# Mutations in a minibinder against a DUF86 domain-containing protein

The target was a DUF86 domain-containing protein.

Target sequence: MKRDYKLFIKDILECIARIDEFIKGIDFDKFVQDDKTSSAVVRKIEIIGEATKNIPKHIRQRYKDVPWSDMAKMRDKITHFYFGIDYEVVWKVIKERLPEIKPIIHKILDEMEE

Starting minibinder: NPEDYSDPEYRRKARKHVLILLAKYAREARGGLSLEEIAAQFRYYSPQYKQQLDDEDFLAEARAAIAAQ

All structures were predicted, and every statement about binding was inferred from them without measurement.

## 1. Binder positions 33, 42 and 46

The first candidate combined Leu33 to Val, Phe42 to Met and Ser46 to His, and its predicted affinity was higher than the starting design's. Ser46, in a binder loop, had made no lasting contact, whereas histidine hydrogen-bonded to target Asp86 and lay against Asp86 and Glu88. Loop residue 33 exchanged target Tyr82 for Phe83, while position 42 in helix 2 left Phe83 and only grazed Phe81.

Binder Tyr25 and Gln41 also gained contact with target Phe81, although binder Tyr25 and Arg27 lost hydrogen bonds to the target backbone. All three mutations were carried forward as the running best.

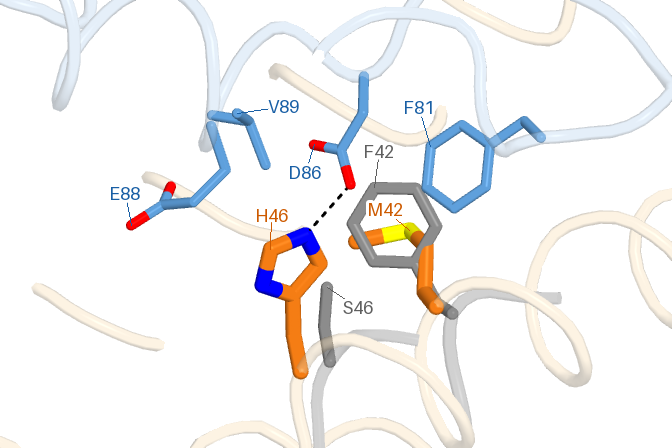
Ser46 to His and Phe42 to Met near target Phe81, Asp86 and Glu88, with the old binder laid onto the new pose, old side chains gray, new ones orange and target residues blue. In every panel, a dashed line is a polar contact in that particular model; only those that persist from model to model count as bonds in the text.

## 2. Binder position 46

Reverting His46 to Ser gave a poorer predicted binder. Serine lost the hydrogen bond to target Asp86 and scarcely reached Glu88. This isolated one part of the previous gain: histidine's longer, hydrogen-bonding side chain apparently suited this acidic patch. His46 stayed.

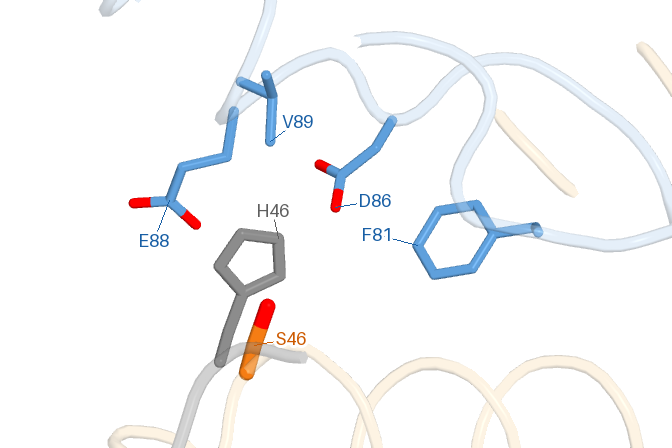
His46 to Ser beside target Phe81, Asp86, Glu88 and Val89.

## 3. Binder positions 24 and 41

Together, Lys24 to Ile and Gln41 to Trp were predicted to weaken binding greatly, and the complex could not be modelled with confidence. Lys24 in helix 1 had formed a salt bridge with target Asp35, hydrogen-bonded to Ser38 and the Val32 backbone, and rested against Val32 and Tyr87. Isoleucine could supply none of that polar chemistry.

Gln41 in helix 2 had lain along target Phe81, Tyr82 and Phe83, bonding to the Tyr82 backbone, where tryptophan may have been too bulky. Either mutation could have been responsible, and both were dropped.

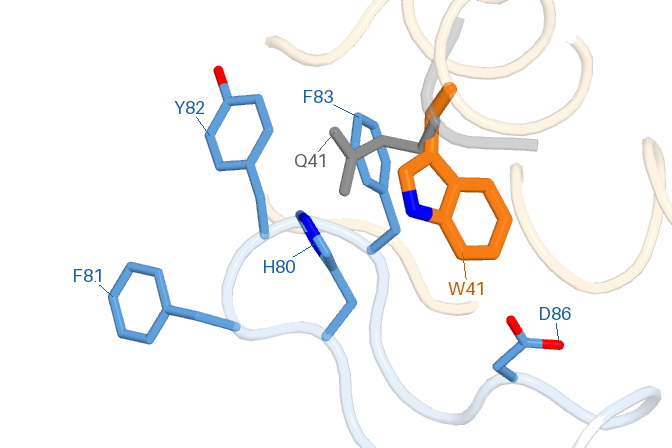
Gln41 to Trp beside target His80, Phe81, Tyr82, Phe83 and Asp86.

## 4. Binder position 38

With Ile38 changed to Leu in helix 2, predicted affinity was lower. Both isomers touched target Phe83, so the contacts did not explain the difference. Isoleucine's branching may have fitted the ring better, and it was kept.

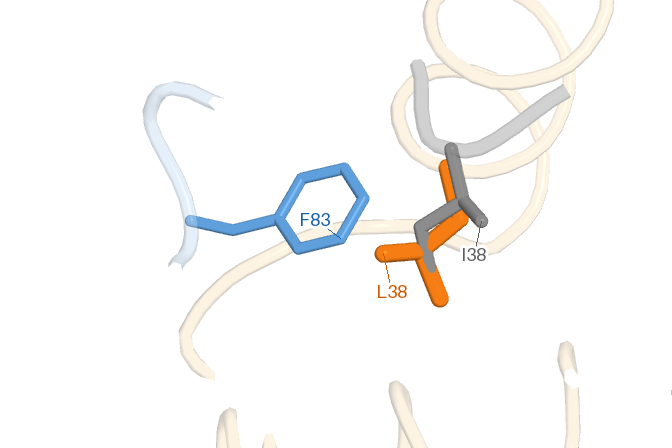
Ile38 to Leu beside target Phe83.

## 5. Binder positions 20 and 37

The pairing of Ile20 to Asn with Glu37 to Lys was computed to be highly unfavorable. No reliable binding arrangement emerged. Ile20 in helix 1 had nestled against target Asp29, Val32 and Gln33, while Glu37 in helix 2 had only brushed Tyr82 and Phe83. Losing the hydrophobic side chain at position 20 seemed the likelier cause, but the charge reversal could not be ruled out. Neither was retained.

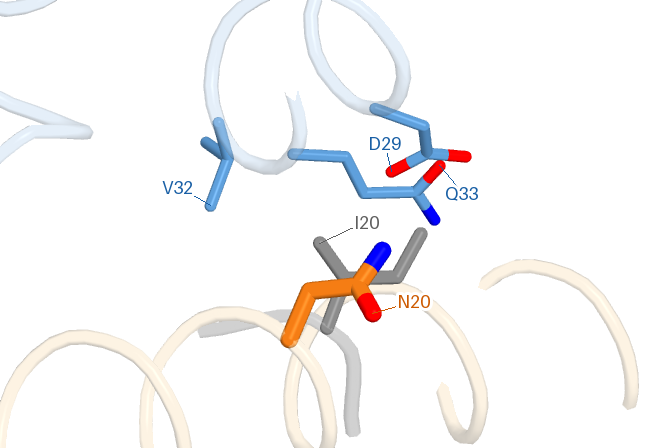
Ile20 to Asn beside target Asp29, Val32 and Gln33.

## 6. Binder positions 23 and 63

Ala23 to Lys and Arg63 to Glu produced a better predicted binder. Neither position, in helices 1 and 4 respectively, engaged the target consistently before or after. Binder Met42 settled against target Phe81, but it had also done so in the second candidate, so the contacts left the gain unexplained. An effect on the binder's own fold was possible. Both mutations entered the running best.

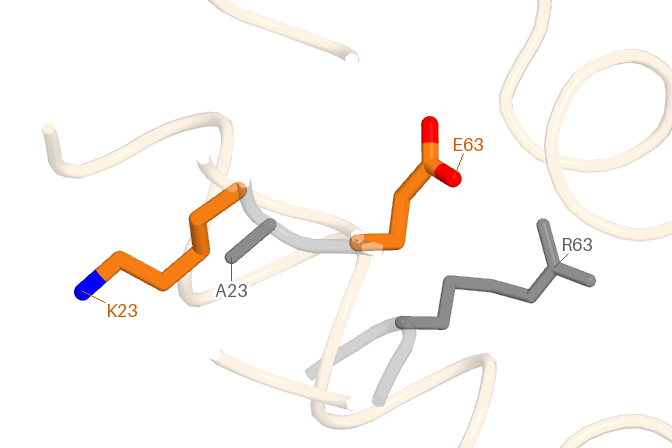
Ala23 to Lys and Arg63 to Glu, with no target residue close enough to be drawn.

## 7. Binder position 24

For Lys24 to Glu, the predicted effect was strongly negative. The binder could no longer be placed confidently on the target. Glutamate would have brought a negative charge toward target Asp35 and could not have donated lysine's hydrogen bonds to Ser38 and the Val32 backbone. The site appeared to need a positively charged donor, and Lys24 remained.

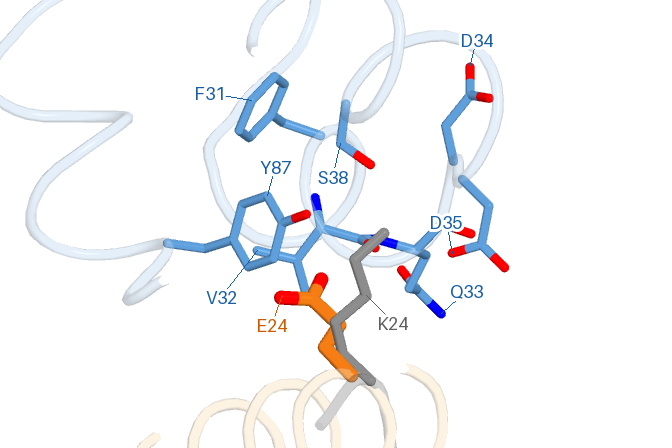
Lys24 to Glu near target Val32, Asp35, Ser38 and Tyr87, with the variant laid onto the earlier design's pose.

## 8. Binder positions 21, 27 and 28

A candidate carrying Leu21 to Arg, Arg27 to Pro and Glu28 to Asp had far lower predicted affinity. Its position on the target was uncertain, and each of these helix 1 mutations offered a possible reason.

Arginine put a charge where Leu21 had met the hydrophobic target residues Phe28 and Val32. Proline removed Arg27's salt bridge with target Asp35 and may have distorted the helix. Aspartate shortened the side chain that had hydrogen-bonded to target Tyr87. Their effects could not be separated, and all were discarded.

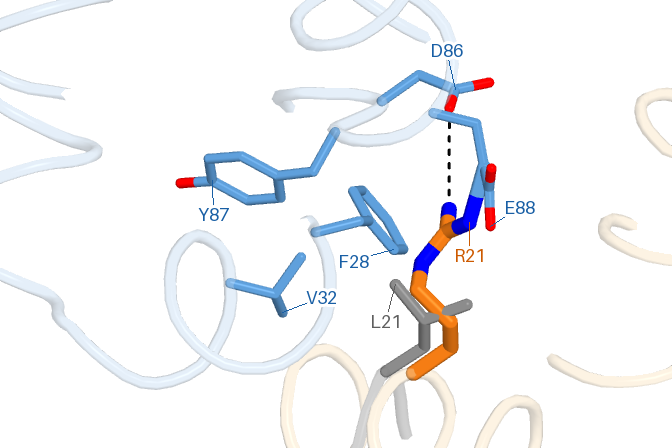
Leu21 to Arg near target Phe28, Val32, Tyr87 and Glu88.

## 9. Binder position 27

Arg27 to Tyr was predicted to weaken binding. The salt bridge with target Asp35 disappeared, and tyrosine found no lasting partner. Binder Glu28 also came close to Asp35, bringing like charges together. Arginine, which was kept, probably both attracted the aspartate and offset this repulsion.

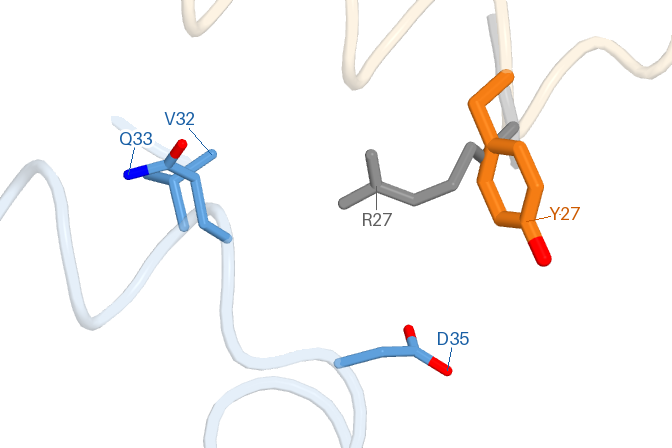
Arg27 to Tyr beside target Val32, Gln33 and Asp35.

## 10. Binder positions 42 and 46

Met42 to Leu with His46 to Thr made a much poorer predicted binder. Leucine preserved the contact with target Phe81, but threonine lost Asp86 and only skimmed Glu88, much as serine had. This again suggested that a short hydroxyl side chain could not span the gap, although leucine may have added to the loss. The running best was unchanged.

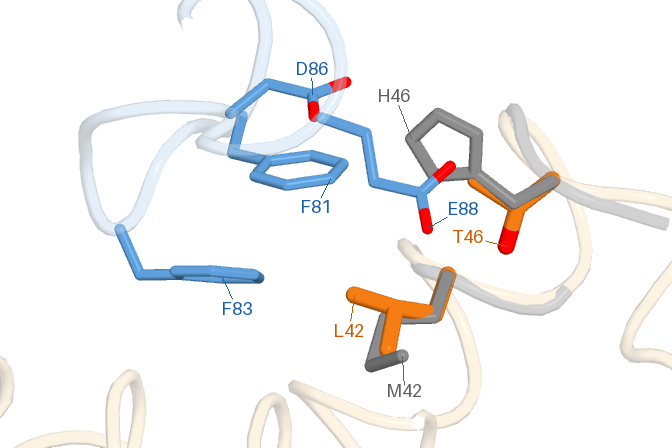
His46 to Thr and Met42 to Leu near target Phe81, Phe83, Asp86 and Glu88.

## 11. Binder positions 28 and 45

When Glu28 to Asp was combined with Tyr45 to Leu, predicted affinity was much lower. Aspartate, shorter by one methylene group, lost the hydrogen bond and close contact with target Tyr87. In helix 2, leucine still touched target His80 but gave up tyrosine's hydrogen bond to that residue's backbone and its contact with Phe81.

Binder His17, Ile20 and Leu21 also lost contacts, suggesting that helix 1 had loosened. Neither mutation could be singled out, and both were set aside.

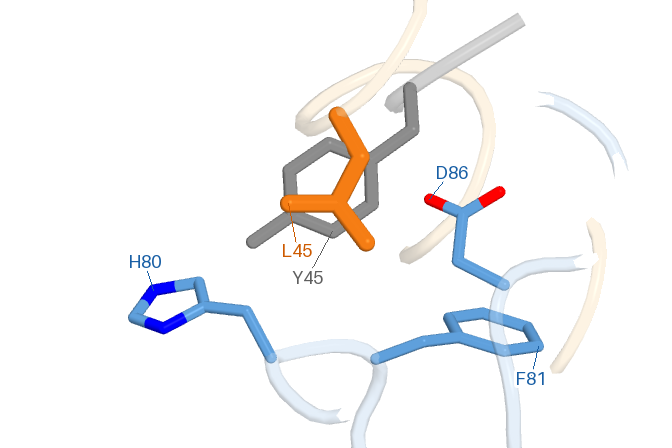
Tyr45 to Leu beside target His80, Phe81 and Asp86.

## 12. Binder positions 17 and 24

The combination of His17 to Tyr and Lys24 to Arg was computed to be unfavorable. Arginine preserved lysine's interactions and added a hydrogen bond to target Tyr87. Tyrosine, in helix 1, lay against target Phe28 and Asp29 but lacked histidine's hydrogen bonds to Asp29 and Glu88.

The loss may therefore have come from position 17, although arginine's extra contact did not establish that it was harmless. Neither mutation was adopted.

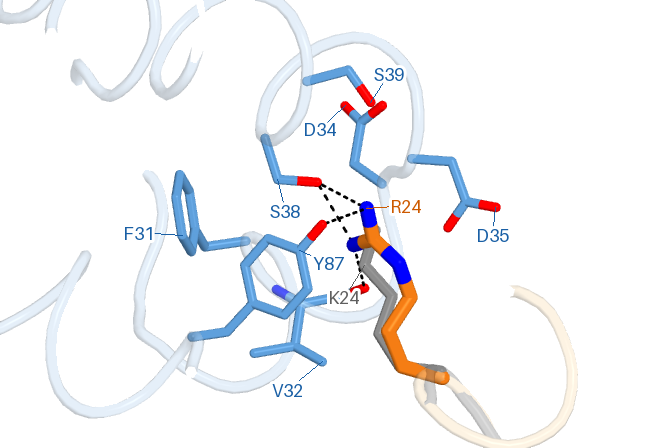
Lys24 to Arg near target Val32, Asp35, Ser38 and Tyr87.

## 13. Binder position 20

Ile20 to Asp had a large negative predicted effect. As with the candidate containing Asn20, no dependable model of the complex resulted, this time from a single mutation. Both polar replacements removed hydrophobic surface facing target Val32, and aspartate may also have been repelled by target Asp29. Isoleucine was retained.

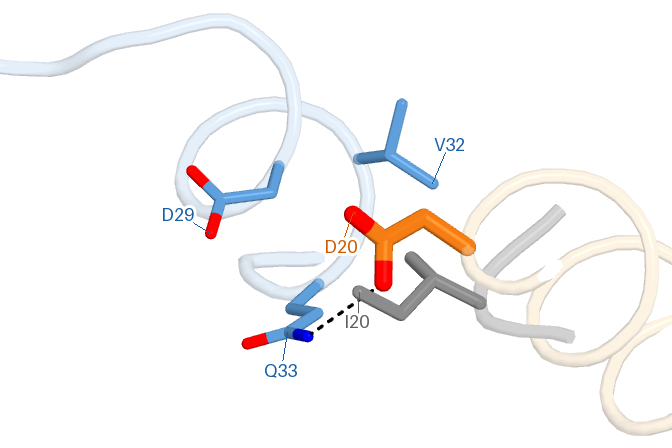
Ile20 to Asp beside target Asp29, Val32 and Gln33.

## 14. Binder position 17

His17 to Arg was predicted to strengthen binding. Arginine kept the contact with target Phe28 and replaced histidine's hydrogen bonds to Asp29 and Glu88 with a salt bridge to Asp29. Tyrosine had also touched Phe28 but offered no charge, so pairing with the acidic residue was the likely advantage. Arg17 joined the running best.

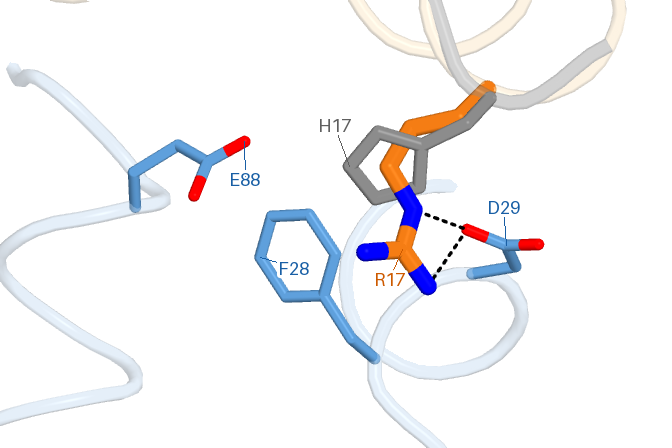
His17 to Arg beside target Phe28, Asp29 and Glu88.

## 15. Binder position 39

Ala39 to Val left predicted affinity essentially unchanged. Neither side chain at this helix 2 position made sustained contact with the target, consistent with a site that tolerated a little extra bulk. Alanine stayed.

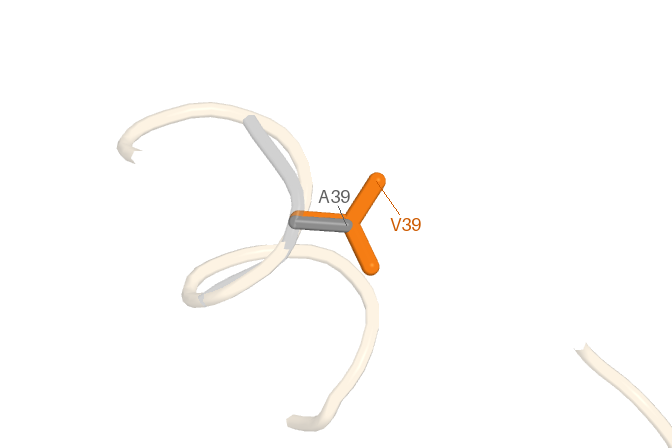
Ala39 to Val, with no target residue close enough to be drawn.

## 16. Binder positions 38 and 45

Ile38 to Gly together with Tyr45 to Trp yielded a far poorer predicted binder. The modelled complex was unreliable. Glycine removed the side chain that had met target Phe83 and may have destabilized helix 2. Tryptophan was bulkier than tyrosine and lacked the hydroxyl suited to bonding with the target's His80 backbone. Their separate costs were unknown, and neither was kept.

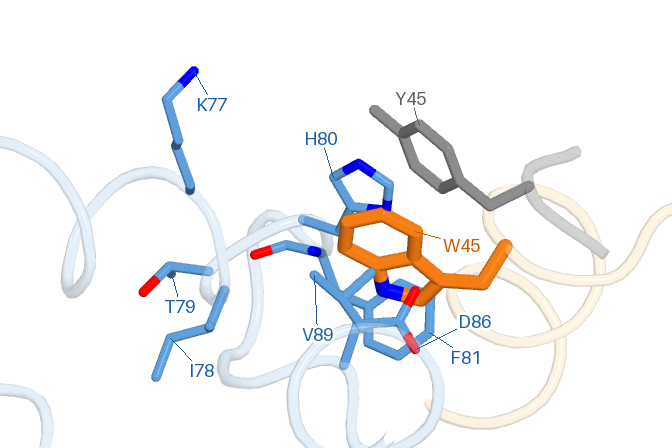
Tyr45 to Trp near target His80, Phe81 and Asp86, with the variant laid onto the earlier design's pose.

## The resulting design

The fourteenth candidate was the best overall, carrying His17 to Arg, Ala23 to Lys, Leu33 to Val, Phe42 to Met, Ser46 to His and Arg63 to Glu. Its predicted affinity was far higher than the starting design's, and its interface was modelled with confidence.

Final minibinder: NPEDYSDPEYRRKARKRVLILLKKYAREARGGVSLEEIAAQMRYYHPQYKQQLDDEDFLAEAEAAIAAQ

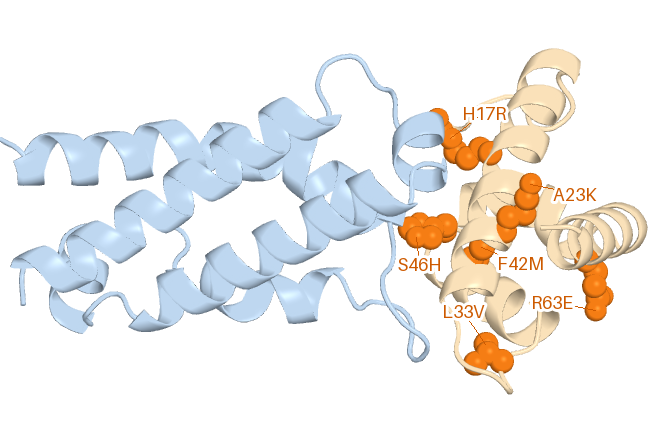
The whole final complex, with the target pale blue, the binder pale orange and side chains that differ from the start as orange spheres.

## What the predictions favored

Along helix 1, the predictions favored positive charges facing the target's acidic residues: binder Arg17 opposite Asp29, and binder Lys24 and Arg27 opposite Asp35. Between them, hydrophobic Ile20 and Leu21 of the binder covered target Val32, with Leu21 also reaching Phe28. Binder Tyr25 and Glu28 engaged target Tyr87.

The target's stretch from His80 to Phe83 was met by the binder's nonpolar Val33, Ile38 and Met42, and by Gln41 and Tyr45, which combined close packing with hydrogen bonds to the target backbone. Binder His46 supplied the reach and hydrogen bonding needed for target Asp86, while binder Tyr49 bonded to Glu88.

Single mutations supported the choices at binder positions 17, 20, 24, 27, 38 and 46 most directly, and the rest relied on combined mutations or modelled contacts. The predictions argued most strongly against acidic residues at positions 20 and 24. They also disfavored losing the charge at 27, shortening the side chain at 46, and even exchanging isoleucine for leucine at 38.